Client: The target is the sugar fermentation stimulation protein homolog from Geodia barretti.

Target sequence: MLDGSNGRCYIETKSVTLVVDGVGLFPDAPTERGAKHMRSLDQAVAEGHRAAVVFVVQRSDAVAFAPHETADPNFCSALRHSLSCGVEVFAYNCRVSEQSIELDSPLPVRL

Starting antibody Fv: VH: EVQLVQSGAEVKKPGSSVKVSCKASGYTFNRNDISWVRQAPGQGLEWMGVIMTFFGTTNYAQKFQGRVTITADESTSTAYMELSSLRSEDTAVYYCARLDRYYGFVMDYWGQGTLVTVSS VL: NFMLTQPHSVSESPGKTVTISCTRSSGSIEKYSVQWYQQRPGSAPTTVIYENYKRPSGVPDRFSGSIDSSSNSASLTISGLKTEDEADYYCQSWGYKGGYMVFGGGTKLTVL

Predicted starting complex, target first:
Amino acid sequence: MLDGSNGRCYIETKSVTLVVDGVGLFPDAPTERGAKHMRSLDQAVAEGHRAAVVFVVQRSDAVAFAPHETADPNFCSALRHSLSCGVEVFAYNCRVSEQSIELDSPLPVRL
Amino acid sequence: EVQLVQSGAEVKKPGSSVKVSCKASGYTFNRNDISWVRQAPGQGLEWMGVIMTFFGTTNYAQKFQGRVTITADESTSTAYMELSSLRSEDTAVYYCARLDRYYGFVMDYWGQGTLVTVSS
Amino acid sequence: NFMLTQPHSVSESPGKTVTISCTRSSGSIEKYSVQWYQQRPGSAPTTVIYENYKRPSGVPDRFSGSIDSSSNSASLTISGLKTEDEADYYCQSWGYKGGYMVFGGGTKLTVL
């Protein structure tokens, strides 16, 4: 959770390790917890806060991100609903060092 | 309708700085990023950098690293580009453009441009 | 880093077809989507093609985009050429390292 000058910003991060044909895909298996997290972000926006989900793709061959429809259609529906409610959706590659994982560059999000 | 309205033309001396504003309307400001692109007279488009408006983080073209600062103010839906240590070759039209995260990083809406003239 | 190379100018008669190429120097053209912008004198650029092939609302279907993996290039094709198509055209793509954008050098289209 980030606390801005005029309210709170709720951020959920998701690690993405599956890449197919250059597209990072989340989730790699069904995740009821993932959909629950999206509903929590929806509630935060409904209460007047800012909310985002950030997909951190840990593969250098990724050039885009998309939700993985065949792995978890319920999560994918929840994600799209959250976007329509005002939850922001981001995807990034990361740079990994011995001391840290850092966001490196943004990826386009295909919904 | 989405609009990006930029500040007016400026005339600057070498060695000074310029700060161009870009006021966005017609969409949720933090939904999209703001990119800055310049065009010297008779020349092509040159990408300068981007601010990821939700996080306030930036990424600059190597050519401008150390001279450019891009900022954003969500409360006024305004992005700014400041270029320091101006030289005559910095004479150009400076554009802001909305960068769409969902459609391949297209710059789908552009400001009208701000002419910055650097002359001694 | 990479470069996008376009011809400096092309010309063609009204009613004909013109193709403007955009060759990527490194990294696969098919992995990093290509956008095309039209710029008339004194105006800001506008999008005519995004994501390699797609037209924004209001762009006529005589504008089309294509990708050729074997030559590592993208192309903008304008059929049924009209005098109002006379403009500068820029391709744009992006790079994985640092998430930065690159424009091609631009192509001046003259409609004779």

Consultant: Every structure and effect on binding here is computed from a prediction model's assessment of the interface, not measured.

Client: Numbering each chain sequentially, what does VH Tyr102 to Phe do?

Consultant: It is computed to be favorable and becomes the template. This CDR-H3 ring still lies against target Leu83 and Val109. The hydrogen bond to the target's Val89 backbone disappears, and a backbone-to-backbone bond forms with Val109. A nonpolar ring plausibly suits these greasy neighbors, though the whole binder also shifts, bringing VH Asn30 to target Arg50 and VH Phe54 to target Ile11.

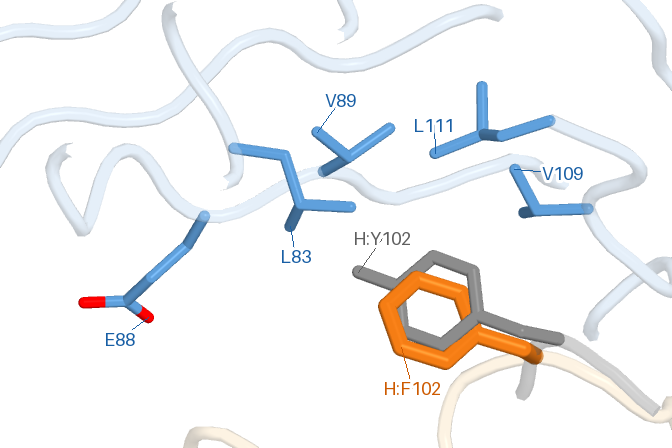
VH Tyr102 to Phe, old side chain gray and new orange, with target Leu83, Val89 and Val109 in blue. Here and below, any dashes link polar atoms that lie close in one sampled model; the text follows the consensus of the predictions, so the two can differ.

Client: What about VH Met52 to Arg?

Consultant: That is computed to be strongly unfavorable, so Met stays. In CDR-H2, methionine rests against target Tyr92 and the stretch from Leu103 to Pro106. Arginine only grazes Tyr92 and Pro106, and the binder moves, losing those new contacts with target Arg50 and Ile11. Disrupted packing may be the cost in this template.

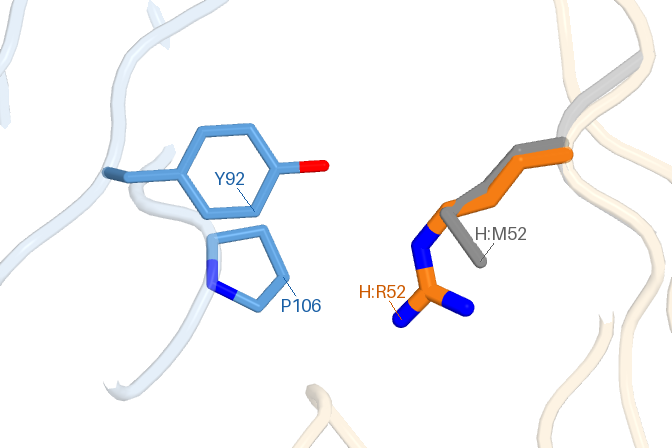
VH Met52 to Arg near target Tyr92 and Pro106, with the old binder overlaid on the new pose.

Client: And VH Phe105 to Tyr?

Consultant: This change is computed to be favorable and is carried forward. The CDR-H3 phenylalanine touches target Ser105 and Pro106. Tyrosine sits against Pro106 and Pro108 and hydrogen-bonds to the Pro106 backbone. It probably helps by adding a polar anchor while keeping a ring against the prolines.

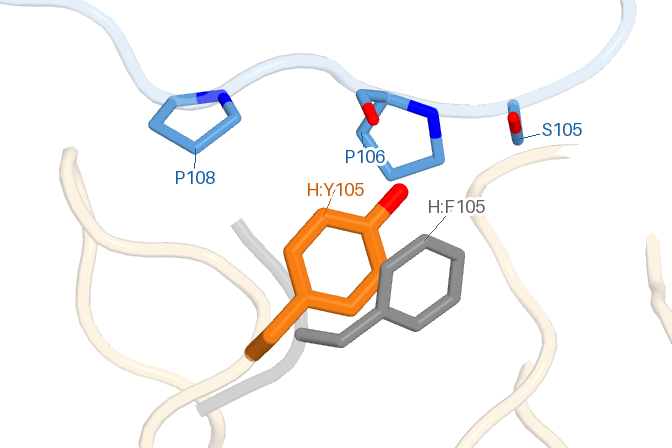
VH Phe105 to Tyr beside target Ser105, Pro106 and Pro108.

Client: How does VH Met52 to Arg fare on this template?

Consultant: Again it is computed to be strongly unfavorable, and it is dropped. Both side chains touch target Tyr92 and Pro106, and VH Arg101 even gains a salt bridge to target Glu88, so the contacts do not explain the penalty.

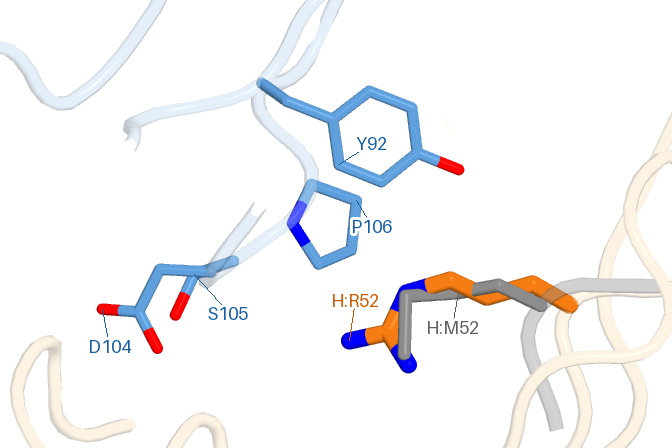
VH Met52 to Arg with target Tyr92, Asp104, Ser105 and Pro106.

Client: What happens with VH Tyr103 to Phe?

Consultant: The mutant is computed to be neutral, leaving the template unchanged. This CDR-H3 tyrosine only brushes target Pro108, and phenylalanine makes no lasting contact, so the hydroxyl seems to contribute little.

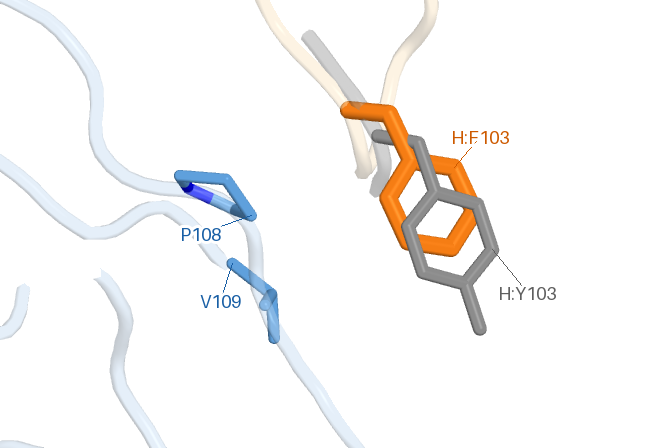
VH Tyr103 to Phe near target Pro108 and Val109.

Client: And VL Trp94 to Glu?

Consultant: It is computed to be unfavorable, so Trp remains. The broad CDR-L3 ring spans target Val63 and Pro108, whereas glutamate hardly reaches Val63. VH Tyr105 also loses its packing against target Pro106. A smaller, charged side chain is probably poor cover for this nonpolar patch.

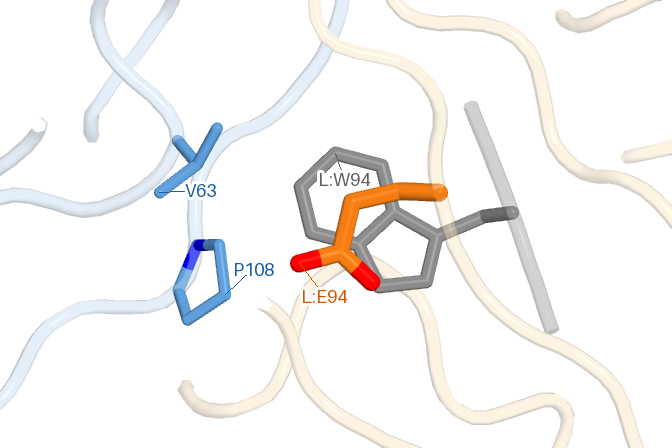
VL Trp94 to Glu beside target Val63 and Pro108.

Client: What does VL Tyr32 to Ile do?

Consultant: That too is computed to be unfavorable and is set aside. The CDR-L1 tyrosine leans on target Val63, while isoleucine holds no steady contact. VL Trp94 also loses Val63, and the CDR-H3 hydrogen bonds rearrange. Hydrophobicity alone seems insufficient without the ring's reach.

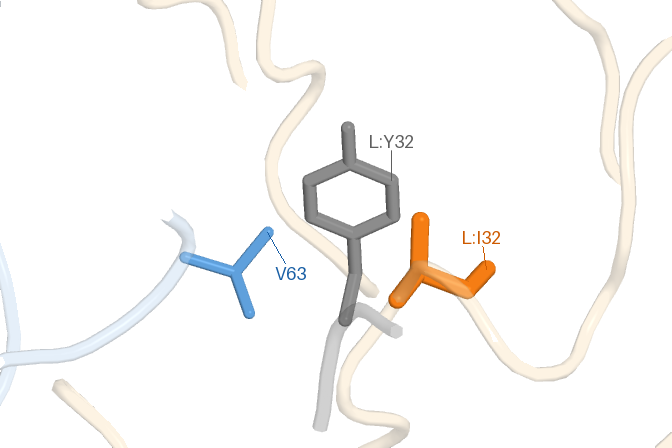
VL Tyr32 to Ile near target Val63.

Client: How about VH Tyr103 to Thr?

Consultant: The effect is computed to be neutral, and the template keeps Tyr. The faint touch on target Pro108 vanishes. VH Phe102 and Tyr105 lose hydrogen bonds to the target backbone, while VH Arg101 gains one. Even the ring at VH 103 appears dispensable.

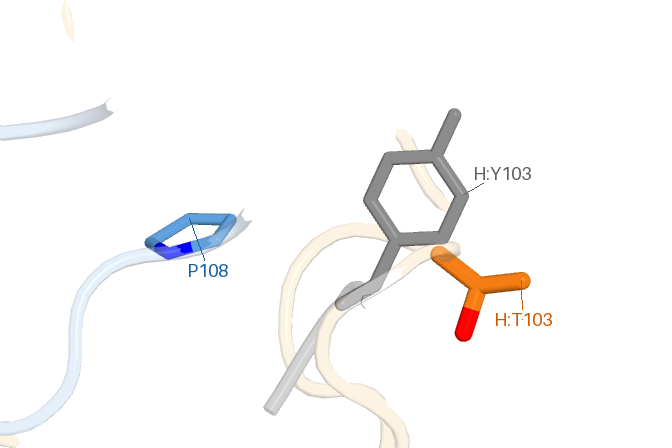
VH Tyr103 to Thr near target Pro108.

Client: And VH Phe55 to Leu?

Consultant: It is computed to make little difference and is not adopted. The CDR-H2 phenylalanine meets target Val54 and Tyr92, while leucine meets Tyr92 and Leu103. One hydrophobic contact apparently substitutes for another.

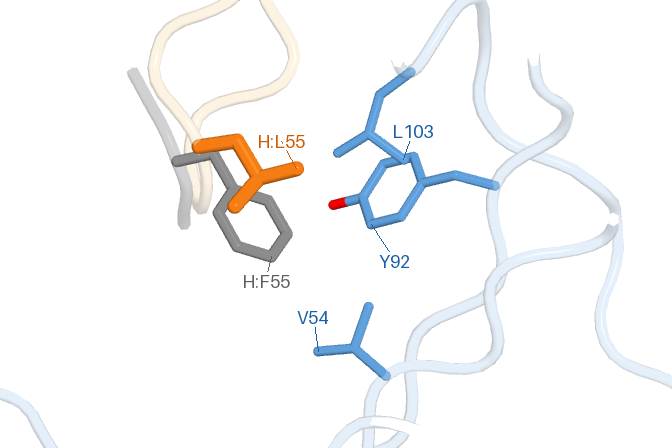
VH Phe55 to Leu among target Val54, Tyr92 and Leu103.

Client: What comes of VH Gly104 to Pro?

Consultant: This mutant is computed to be favorable and becomes the template. Glycine has no stable contact, but proline nestles against target Pro106, Leu107 and Pro108, although VH Tyr105 gives up Pro108. The added nonpolar surface probably helps, and proline may also stiffen CDR-H3 in a suitable shape.

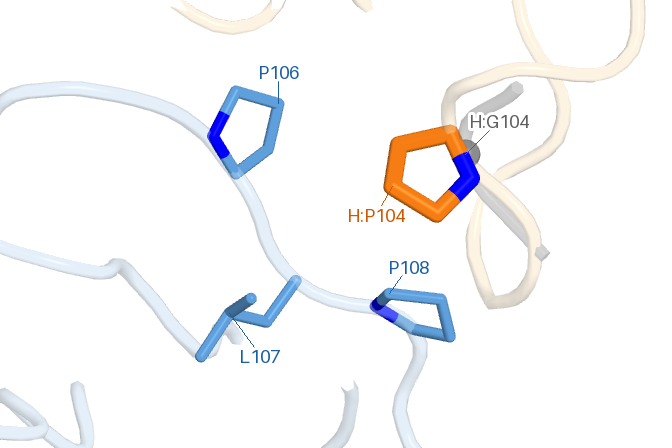
VH Gly104 to Pro beside target Pro106, Leu107 and Pro108.

Client: With that proline present, what does VH Met52 to Arg do?

Consultant: Here it is computed to be neutral, and Met is retained. Methionine touches target Tyr92, Ser105 and Pro106, but arginine keeps only Pro106. VL Tyr96 and Gly98 gain hydrogen bonds to the target as VH Asn30 and Asn59 lose theirs. That trade may compensate, so arginine's cost seems to depend on the surrounding design.

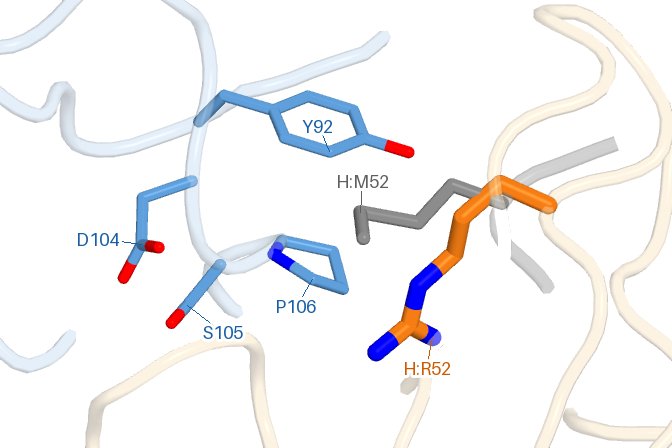
VH Met52 to Arg near target Tyr92, Asp104, Ser105 and Pro106.

Client: And VH Phe54 to Arg?

Consultant: The change is computed to be unfavorable, so Phe stays. This CDR-H2 ring sits among target Cys9, Ile11, Ala52 and Phe90. Arginine keeps Phe90 and forms a salt bridge with target Glu88, but brings its positive charge close to target Arg50. Lost packing and repulsion likely outweigh the new pairing.

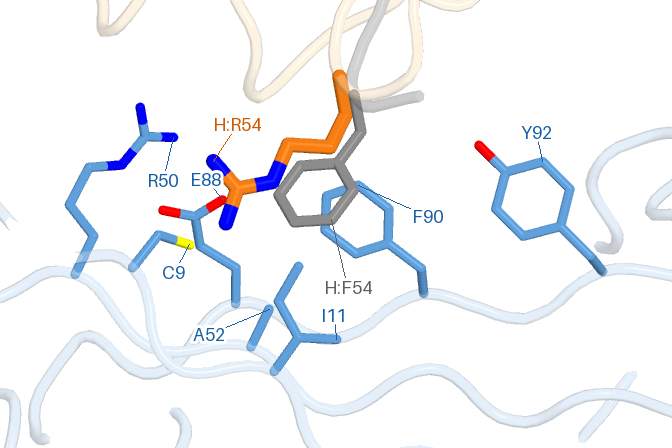
VH Phe54 to Arg among target Cys9, Ile11, Arg50, Ala52, Glu88 and Phe90.

Client: What about VH Pro104 to Phe?

Consultant: It is computed to be strongly unfavorable and is discarded. Of proline's contacts with target Pro106, Leu107 and Pro108, only Pro106 survives, and VH Asn30 loses its bond to target Arg50. The bulky ring probably fits this spot poorly.

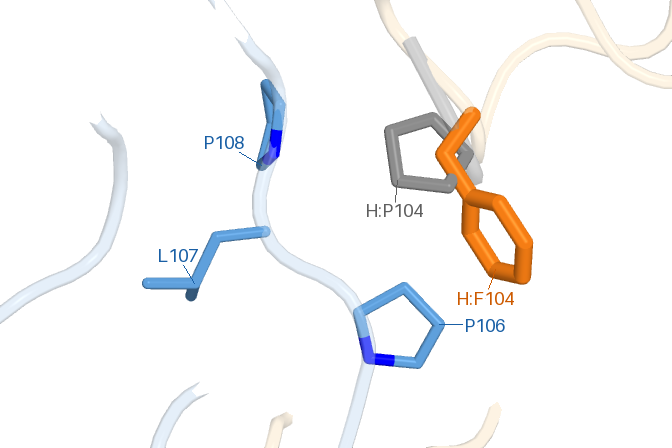
VH Pro104 to Phe beside target Pro106, Leu107 and Pro108.

Client: And VH Pro104 to Leu?

Consultant: Leucine is computed to be unfavorable, so Pro remains. It reaches the same target residues as proline, yet VH Met52, Phe54 and Phe55 each lose some packing. This suggests that proline's compact shape or constrained backbone matters beyond simple contact.

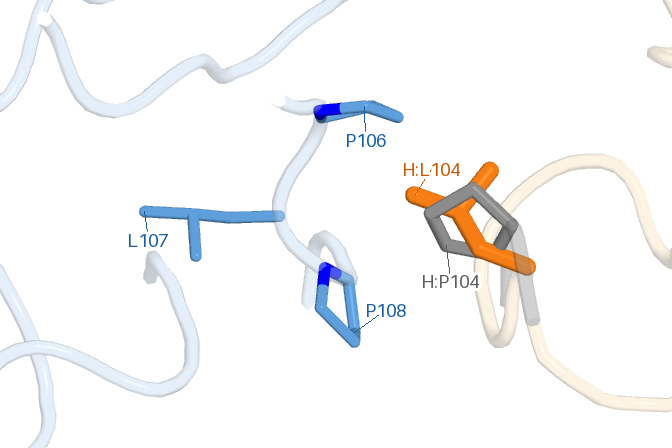
VH Pro104 to Leu with target Pro106, Leu107 and Pro108.

Client: How does VL Gly98 to Ser fare?

Consultant: It is computed to be neutral and is not kept. Either residue at this CDR-L3 position bonds to target Asp104 through its own backbone, which presumably makes a small side chain unimportant.

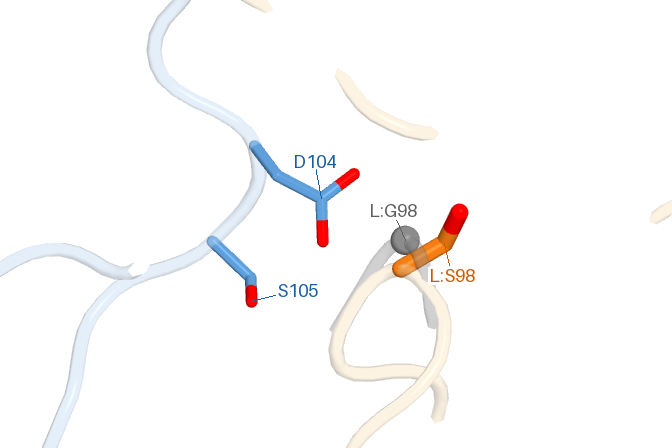
VL Gly98 to Ser near target Asp104 and Ser105.

Client: And VL Lys97 to Thr?

Consultant: That is also computed to be neutral, so the template stands. The CDR-L3 lysine merely skims target Asp104, and threonine makes no persistent contact. The opposite charges apparently add little.

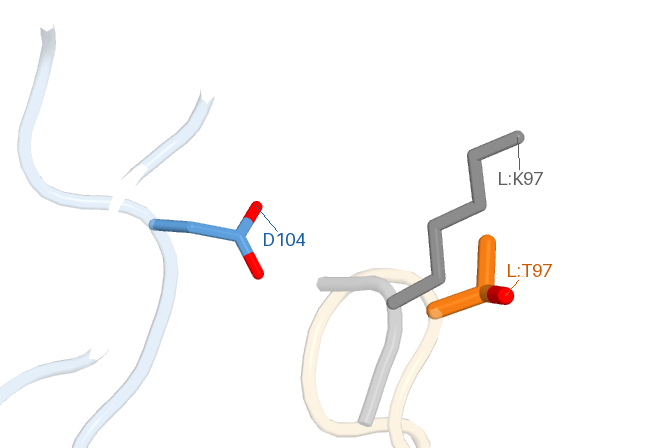
VL Lys97 to Thr near target Asp104.

Client: Which design comes out best overall?

Consultant: The one combining VH Tyr102 to Phe, Gly104 to Pro and Phe105 to Tyr. It is computed to be strongly favorable relative to the start, with a confidently predicted interface.

Final sequence: VH: EVQLVQSGAEVKKPGSSVKVSCKASGYTFNRNDISWVRQAPGQGLEWMGVIMTFFGTTNYAQKFQGRVTITADESTSTAYMELSSLRSEDTAVYYCARLDRFYPYVMDYWGQGTLVTVSS VL: NFMLTQPHSVSESPGKTVTISCTRSSGSIEKYSVQWYQQRPGSAPTTVIYENYKRPSGVPDRFSGSIDSSSNSASLTISGLKTEDEADYYCQSWGYKGGYMVFGGGTKLTVL

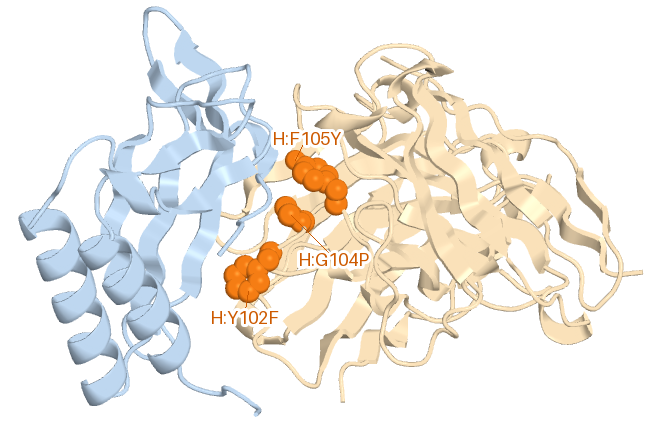
The final complex, target pale blue and binder pale orange, with side chains that differ from the start as orange spheres.

Client: So what does this target want from a binder?

Consultant: The predictions favor close nonpolar packing, supported by hydrogen bonds to the target backbone. In CDR-H3, that means Phe at VH 102 against target Leu83, Val109 and Leu111, compact Pro at VH 104 along target Pro106 to Pro108, and Tyr at VH 105 bonding to the Pro106 backbone.

They also favor aromatic rings at VH 54, in the patch around target Phe90, and at VL 32 and 94, over target Val63. VH 55 accepts Phe or Leu, and Met is the safer choice at VH 52. Polar links from VH Asn30 and Glu74 to target Arg50, and from VH Arg31 to target Glu88, are modelled but not tested by any mutant. VH 103, VL 97 and VL 98 tolerate the changes tried.

The predictions argue against putting charge on the nonpolar patches, shortening the side chains that reach target Val63, or replacing the VH 104 proline with something bulkier.